Changing a nanobody against a gamma-glutamylcyclotransferase AIG2-like protein

The target is a gamma-glutamylcyclotransferase AIG2-like domain-containing protein from Alphaproteobacteria: MTGQGPEHRLATYGTLSPGESNFAQLADLQGTWSRGTVRGHRLPSGTGPAEGYPVFRADPSGPEVPVHLLYSPDLPTHWPRLDAFEGEGYRRAVIEVQTPDGPVLANIYLAA

The starting binder is a 112-residue nanobody: EVQLVESGGGLVQAGGSLRLSCVASGITVSDSILAWYRQPPGNERDWVADIADMATQYADSVKGRFTVSRDNAKNTLYLQMNSLEPEDTATYYCWDYNNKIWGQGTLVTVSS

Modelled complex:
């Protein structure tokens, strides 16, 4: 499997997820979608620029929260665009994702 | 202030072994998501391996030959490199994904 670092994986929990309102931002990227969990707290709304949109706060001691997980070799060339789309209400970080095939690292957009 | 300091690089013949160290300060290695990257001469930095609480992942080119590990008492990340090949020649960097801090690098040269 080429490109197995976290720069090729994105975990989603909100509007970027398959079937959600902003999925078009990811729909044309080559790759595969799967499911996993991350530890922390999904809040139904952020503050400031993220008001009205879901945010996530990572917490290694927190509950498991379901996510969709995209593997895509295209992601590295799209991070600047995706970061700009998410804007100042979010920051991109790396998080451990539990999957049925074991834990992996992925990028995720957290509350800023 | 977060600092990462690599050591252990040097000249080694093909088939040989080296262990690289990355001593951390300003963070706790056991609470961090850390990686090794390498930059071959004249090339971009390539992902080598990463480690978190549960996840340990390797690039296909090093799988089975390299092992990443942590020593929490010494607050140190290691990369054990076995069966070295000339293609492994690079400057090796320790990386903290979430603080976005690189170490200074340590040069590994593998002679044929």
């Amino acid at each position: 499997m080429t490109g197995q670092g976290p720069e090729h994986r994105l975990a989603t929990y909100g509007t970027l997820s398959p079937g959600e309102s902003n999925f078009a931002q990811l729909a044309d990227l080559q790759g595969t979608w799967s499911r996993g969990t991350v530890r922390g707290h999904r809040l139904p709304s952020g503050t400031g620029p993220a008001e009205g949109y879901p945010v996530f706060r990572a917490d290694p001691s927190g509950p498991e929260v379901p996510v969709h997980l995209l593997y895509s070799p295209d992601l590295p060339t799209h991070w600047p665009r995706l970061d700009a789309f998410e804007g100042e209400g979010y920051r991109r970080a790396v998080i451990e994702v539990q999957t049925p095939d074991g834990p992996v690292l992925a990028n995720i957009y957290l509350a800023a | 202030e977060v600092q990462l300091v690599e050591s252990g690089g040097g000249l080694v013949q093909a088939g040989g072994s080296l262990r690289l160290s990355c001593v951390a300060s300003g963070i706790t290695v056991s609470d961090s998501i850390l990686a090794w990257y390498r930059q071959p001469p004249g090339n971009e930095r390539d992902w080598v391996a990463d480690i978190a609480d549960m996840a340990t992942q390797y690039a296909d080119s090093v799988k089975g030959r390299f092992t990443v590990s942590r020593d929490n008492a010494k607050n140190t990340l290691y990369l054990q490199m076995n069966s070295l090949e000339p293609e492994d020649t690079a400057t090796y960097y320790c990386w903290d994904y979430n603080n976005k801090i690189w170490g200074q690098g340590t040069l590994v040269t593998v002679s044929s």

The site comprises the target's N-terminal loop and strand residues Arg9, Arg92 to Glu96 and Pro103 to Leu105. Numbering is sequential along each chain and follows no antibody scheme. All complexes here are computer models, and all outcomes are predictions rather than measurements. Each design is made from the reference, the best design so far, and compared with it.

1. Is I33L+Y97I deleterious to binding of the target? Yes, it is predicted to be. In the binder's CDR1, Ile33 rests against target Val94, Ile95 and Leu105, while Tyr97 in CDR3 meets target Pro6 and Val94. Each replacement keeps only Val94. Lost hydrophobic contact probably outweighs binder Asn98's new packing against Val94, though the two changes cannot be judged separately.

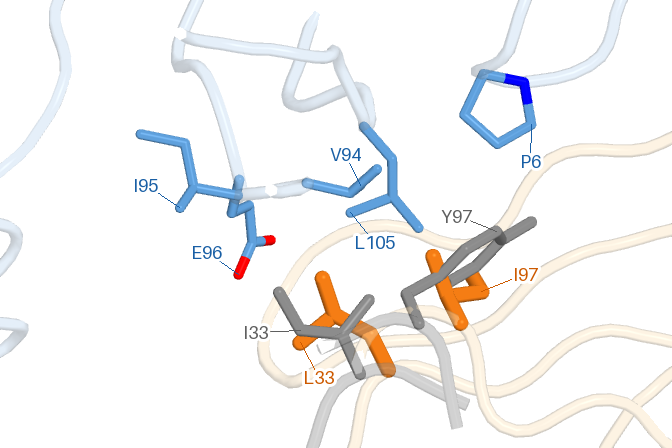
I33L+Y97I is shown with old side chains in gray, new ones in orange and target Pro6, Val94, Ile95, Glu96 and Leu105 in blue. Only one of the repeated predictions is pictured each time, with dashes for its possible hydrogen bonds; a bond that most other predictions lack is treated as absent in the text.

2. Does A52G compromise recognition of the target? No, predicted recognition is about the same, and the reference stays. Alanine and glycine at this CDR2 position both merely graze target Glu96 and Leu105, so the methyl group seems to add little, although binder Met54 stops packing against Glu96.

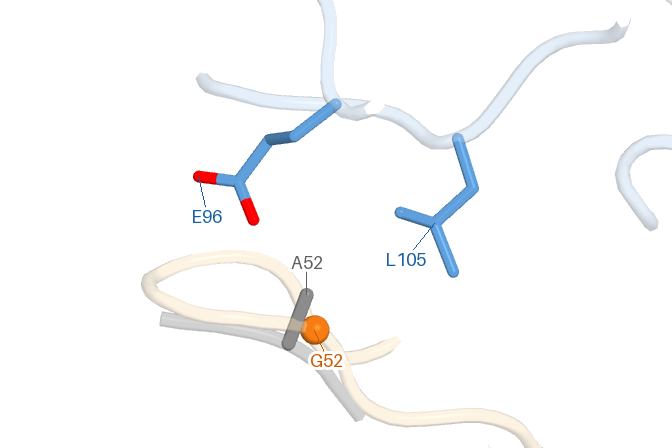
A52G is shown beside target Glu96 and Leu105.

3. Which binds the target more tightly, the D50T design or the reference? The reference does, by a wide predicted margin. Asp50 in CDR2 lies against target Leu105, and with threonine the binder cannot be placed reliably. That contact alone does not explain so large a loss.

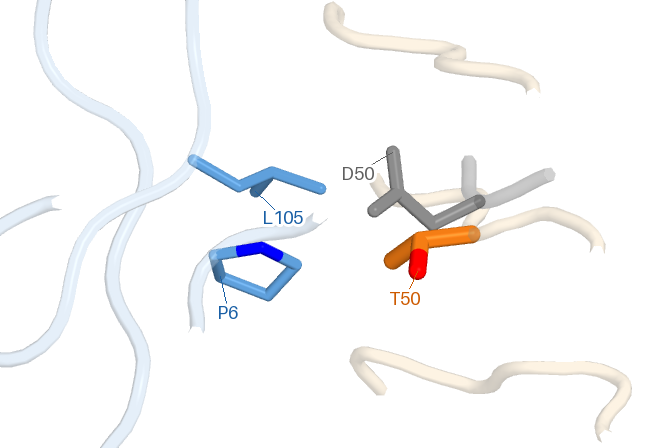
D50T appears with target Pro6 and Leu105.

4. Does the D53K+M54H design gain or lose affinity? It gains predicted affinity and becomes the reference. In CDR2, Asp53 holds a negative charge near target Glu96, whereas Lys53 only brushes that residue. His54 retains methionine's backbone hydrogen bond to Glu96 and its packing against Glu96 and Pro103, and adds a hydrogen bond to Glu96. Relief of repulsion, the new bond or both may be responsible.

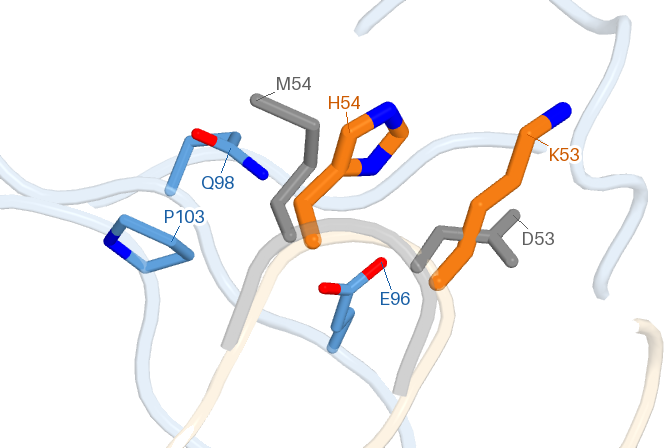
D53K+M54H is drawn with target Glu96, Gln98 and Pro103.

5. What does Y97S do to the interaction with the target? It loosens the modeled interaction. Serine still meets target Val94 but lacks tyrosine's reach to Pro6. Aromatic rings pack well against proline, and binder Ala52's new contact with target Leu105 apparently does not compensate.

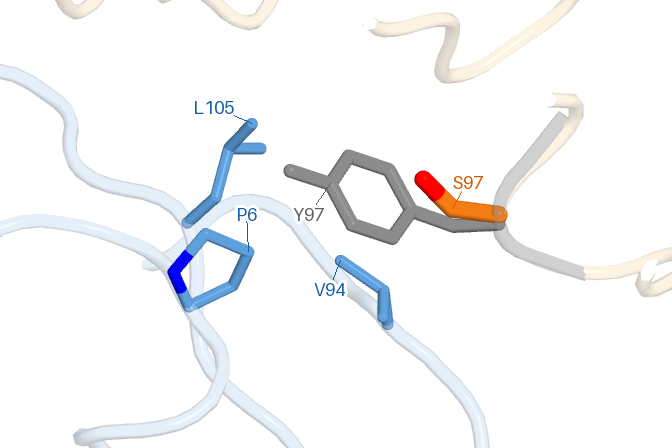
Y97S is shown with target Pro6, Val94 and Leu105.

6. Does I33A render the binder less effective? No, it is predicted to bind about equally well, and the reference stays. Alanine gives up target Val94 and Ile95 but keeps Leu105. Binder Ala52 and Tyr97 gain contact with that leucine as Ala55 loses it, so repacking may offset the smaller side chain.

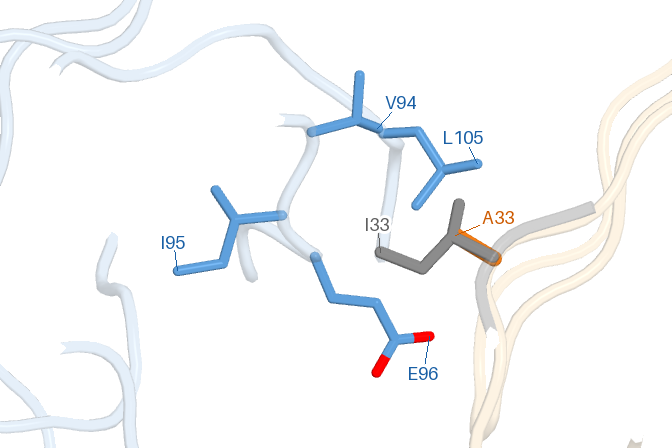
I33A appears beside target Val94, Ile95, Glu96 and Leu105.

7. Is A55W deleterious to binding? Yes, the prediction is strongly unfavorable. Ala55 in CDR2 makes a backbone hydrogen bond to target Glu96 and nestles among Glu96, Pro103, Val104 and Leu105. Tryptophan yields no dependable bound arrangement, probably because its large ring system does not fit.

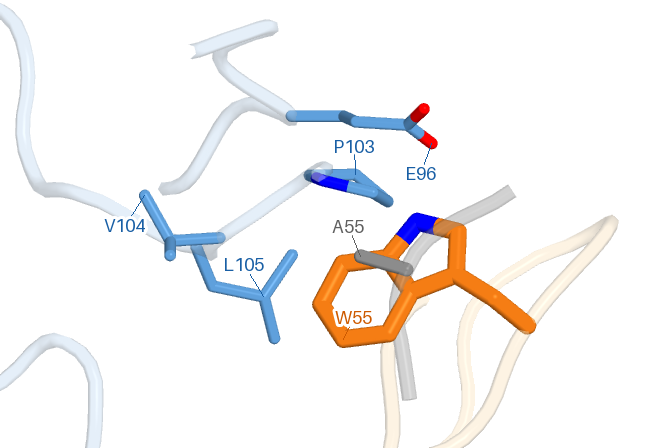
A55W is drawn with target Glu96, Pro103, Val104 and Leu105.

8. Does H54R+Y97D compromise recognition? Yes, predicted recognition is severely compromised. In the reference, His54 bonds to target Glu96 and Tyr97 covers target Pro6 and Val94, but the new design's placement is uncertain. Aspartate plausibly suits that nonpolar patch poorly, although arginine may share the blame.

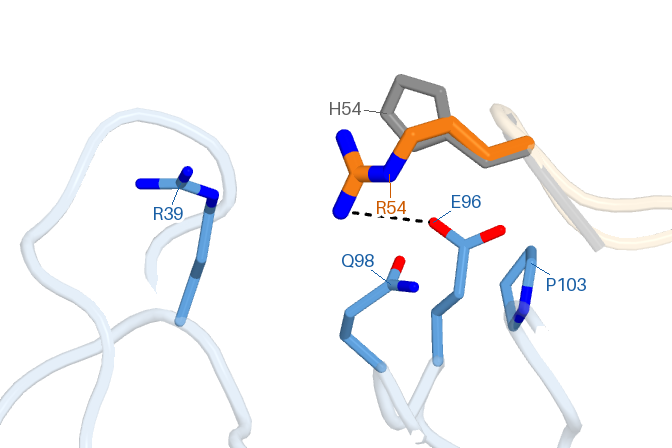
The H54R change is shown with target Arg39, Glu96, Gln98 and Pro103.

9. Which binds more tightly, the H54Y design or the reference? Neither; they look equivalent in the models, and His54 stays. Tyrosine loses histidine's additional hydrogen bond to target Glu96 but preserves the backbone bond and the packing against Glu96 and Pro103. The additional bond thus seems dispensable when another ring supplies the packing.

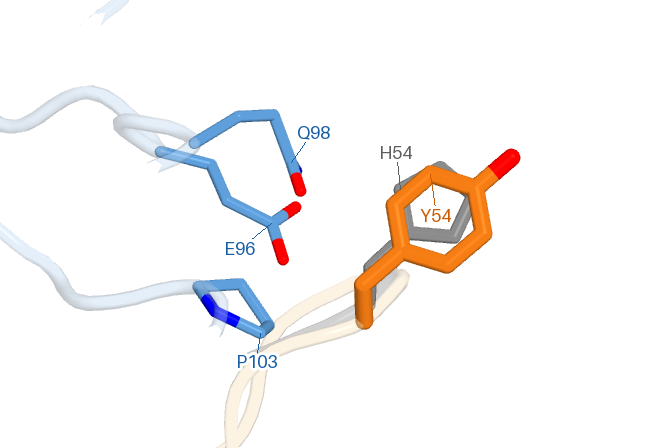
H54Y appears with target Glu96, Gln98 and Pro103.

10. Does the D50S+Q57V design gain or lose affinity? It loses a great deal of predicted affinity. Ser50 only skims target Pro6 and Leu105, giving up aspartate's packing against the leucine. Also in CDR2, Val57 trades glutamine's faint contact with target Arg9 and Val104 for a faint one with Gln4. Binder Asp60 gains target Thr2, while binder Ala52 loses Glu96. The D50T result casts suspicion on position 50, but neither change is isolated.

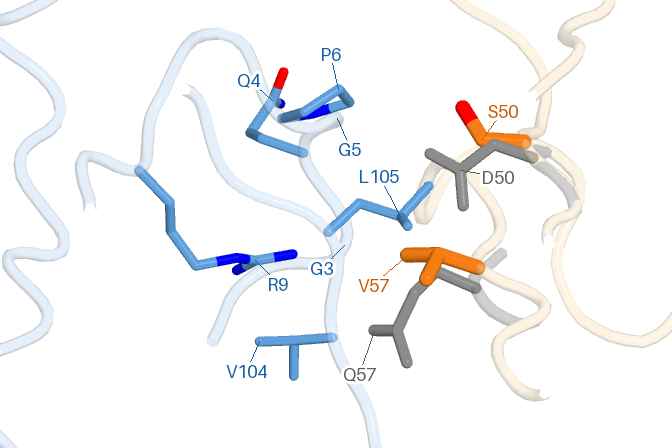
D50S+Q57V is shown with target Gly3 to Pro6, Arg9, Val104 and Leu105.

11. What does I33F+Y97D do to the interaction? It is predicted to loosen it greatly. Binder Ile33 and Tyr97 together cover target Pro6, Val94, Ile95 and Leu105, and no trustworthy complex emerges once both are replaced. A second large loss involving Y97D suggests that charge is unwelcome there, though phenylalanine could also crowd the strands.

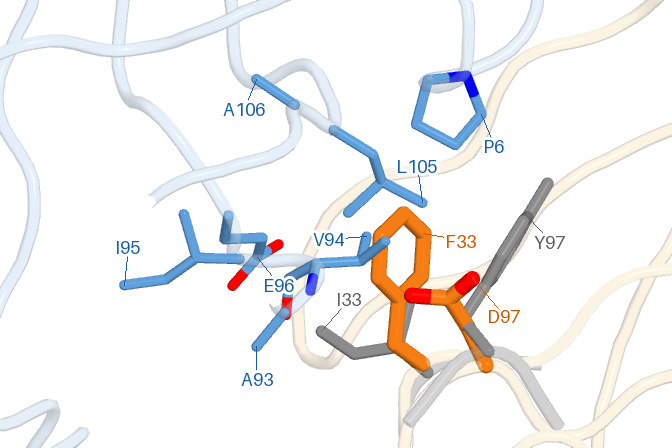
I33F+Y97D is laid onto the reference's pose, near target Pro6, Val94, Ile95 and Leu105.

12. Does H54K render the binder less effective? Yes, it is expected to bind less well. Lysine keeps the backbone bond to target Glu96 and the contact with Pro103, but loses the packing and additional hydrogen bond at Glu96. Since tyrosine manages without that bond, lost packing is the likelier cause. An opposite charge alone appears insufficient.

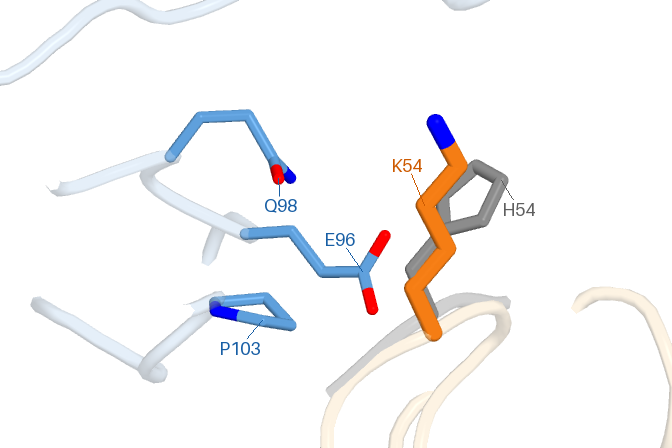
H54K is drawn beside target Glu96, Gln98 and Pro103.

13. Is H54K+N98K deleterious to binding? Yes, highly so in the prediction. Lys54 packs against target Glu96 this time but lies near the like charge of target Arg39. In CDR3, Asn98 touches target Ala93 and Val94 and hydrogen bonds to the Val94 backbone, whereas Lys98 makes no lasting contact. Binder Gln57 gains a bond to the target Leu105 backbone, yet the loss exceeds that of H54K alone, suggesting that Asn98 matters.

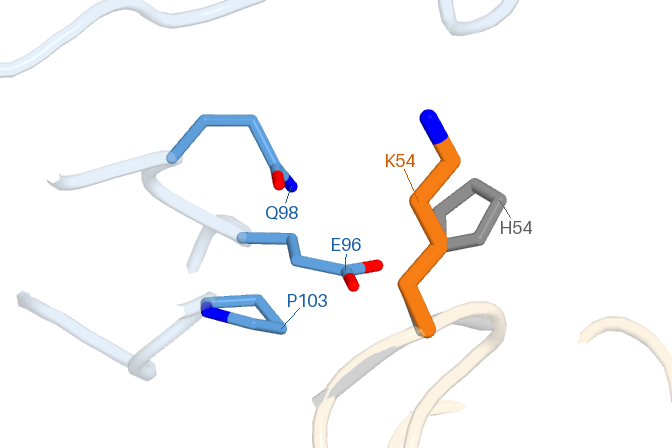
The H54K change appears with target Glu96, Gln98 and Pro103.

14. Does A52V compromise recognition? Yes, computed recognition falls sharply. In the current reference, Ala52 sits against target Glu96, and valine leaves the binding arrangement unresolved. Given the earlier tolerance of glycine, there is probably room only for a very small residue.

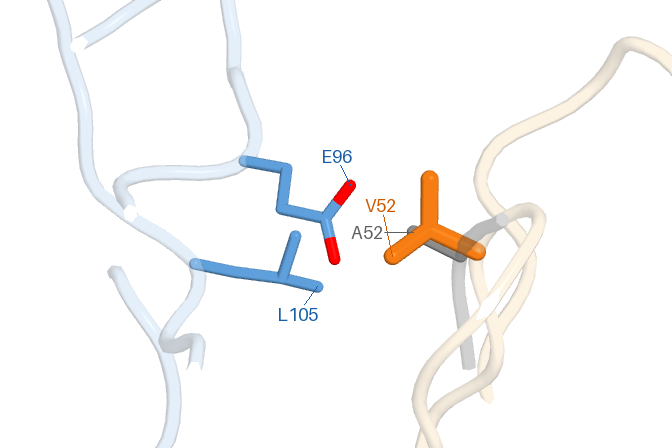
A52V is shown with target Glu96 and Leu105.

15. Which binds more tightly, the H54R+A55L design or the reference? The reference is predicted to bind far more tightly. Arg54 forms a salt bridge with target Glu96 but leaves Pro103. Leu55 still meets target Pro103, Val104 and Leu105 but loses its packing and backbone bond at Glu96, while binder Lys53 gains such a bond. Leucine's bulk may shift the loop, although arginine's part is not separable.

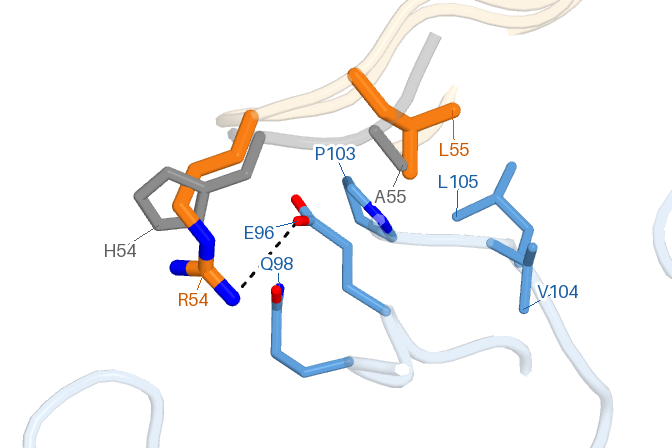
H54R+A55L is drawn with target Glu96, Gln98 and Pro103 to Leu105.

16. Does the A59T design gain or lose affinity? Neither; predicted affinity is roughly conserved, and the reference stays. Ala59 in CDR2 scarcely reaches target Gly3 and threonine has no consistent partner, so this peripheral position probably contributes little.

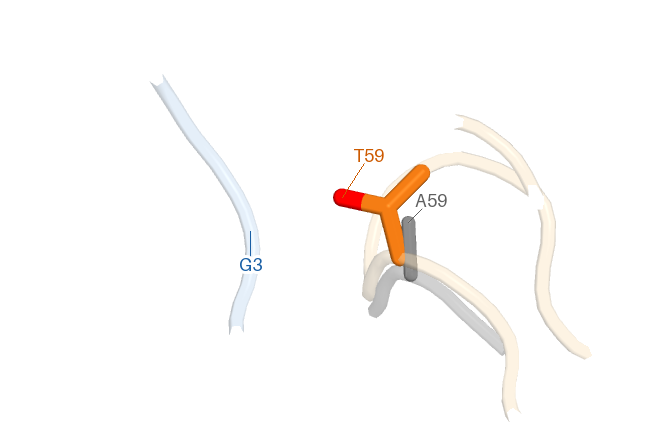
A59T appears near target Gly3.

17. What does D50Y do to the interaction? It greatly loosens the modeled interaction. Tyrosine keeps target Leu105, adds packing against Gly5 and Pro6, and hydrogen bonds to Arg9 and the Leu105 backbone. These richer contacts do not explain the loss. One possibility is that Asp50 supports the binder's own conformation.

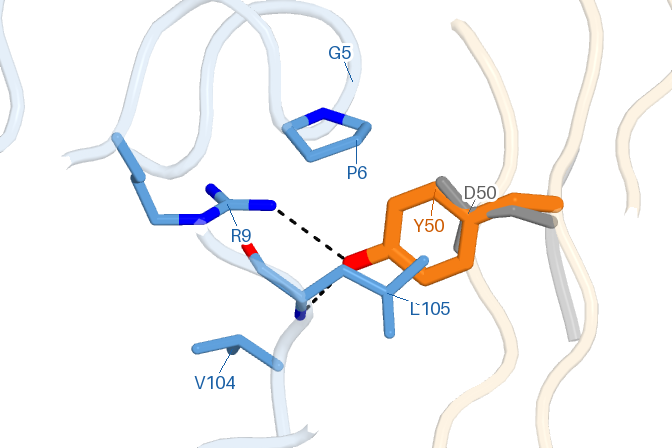
D50Y is shown with target Gly5, Pro6, Arg9, Val104 and Leu105.

18. Does Q57E render the binder less effective? No, it is predicted to bind more effectively and becomes the reference. Gln57 only grazes target Arg9 and Val104, whereas glutamate forms a salt bridge with Arg9 and settles against Val104. The two side chains have nearly the same shape, so charge complementarity is the likely reason.

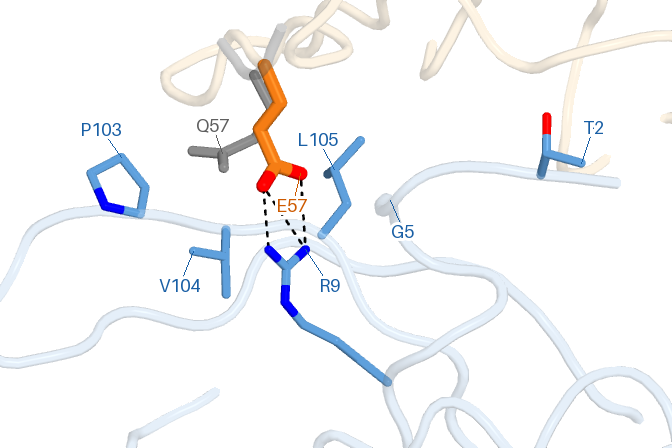
Q57E is drawn with target residues including Arg9, Pro103, Val104 and Leu105.

The best design overall carries D53K+M54H+Q57E and is predicted, with a confidently modeled interface, to bind far better than the start: EVQLVESGGGLVQAGGSLRLSCVASGITVSDSILAWYRQPPGNERDWVADIAKHATEYADSVKGRFTVSRDNAKNTLYLQMNSLEPEDTATYYCWDYNNKIWGQGTLVTVSS

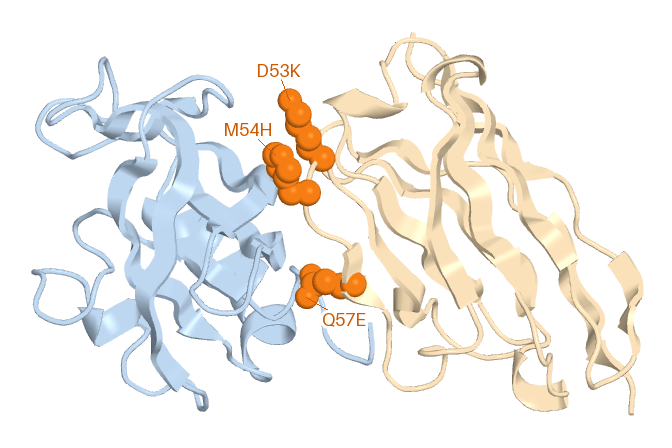
The whole final complex shows the target in pale blue and the binder in pale orange, with side chains that differ from the start as orange spheres.

The predictions favor a binder whose CDR2 fits closely against the target's strands and complements their charges. That means glutamate at binder position 57, facing target Arg9, and Lys53 together with a ring at 54, histidine or tyrosine, beside target Glu96. Binder positions 54 and 55 supply backbone hydrogen bonds to Glu96, and small residues suit 52 and 55. Asp50 is best retained, though its contacts do not show why. In CDR3, the models favor Tyr97 against target Pro6 and Val94, and Asn98 bonded to the Val94 backbone. Binder Ile33 covers the hydrophobic strands but can shrink to alanine, and position 59 tolerates threonine. Framework Trp47 lies against the target's N-terminal loop, with its importance untested.

The predictions disfavor added bulk at binder positions 52 and 55, replacement of Asp50, lysine at 54 and loss of the ring at 97. Arginine at 54, aspartate at 97 and lysine at 98 also look risky, though each appears only alongside another change.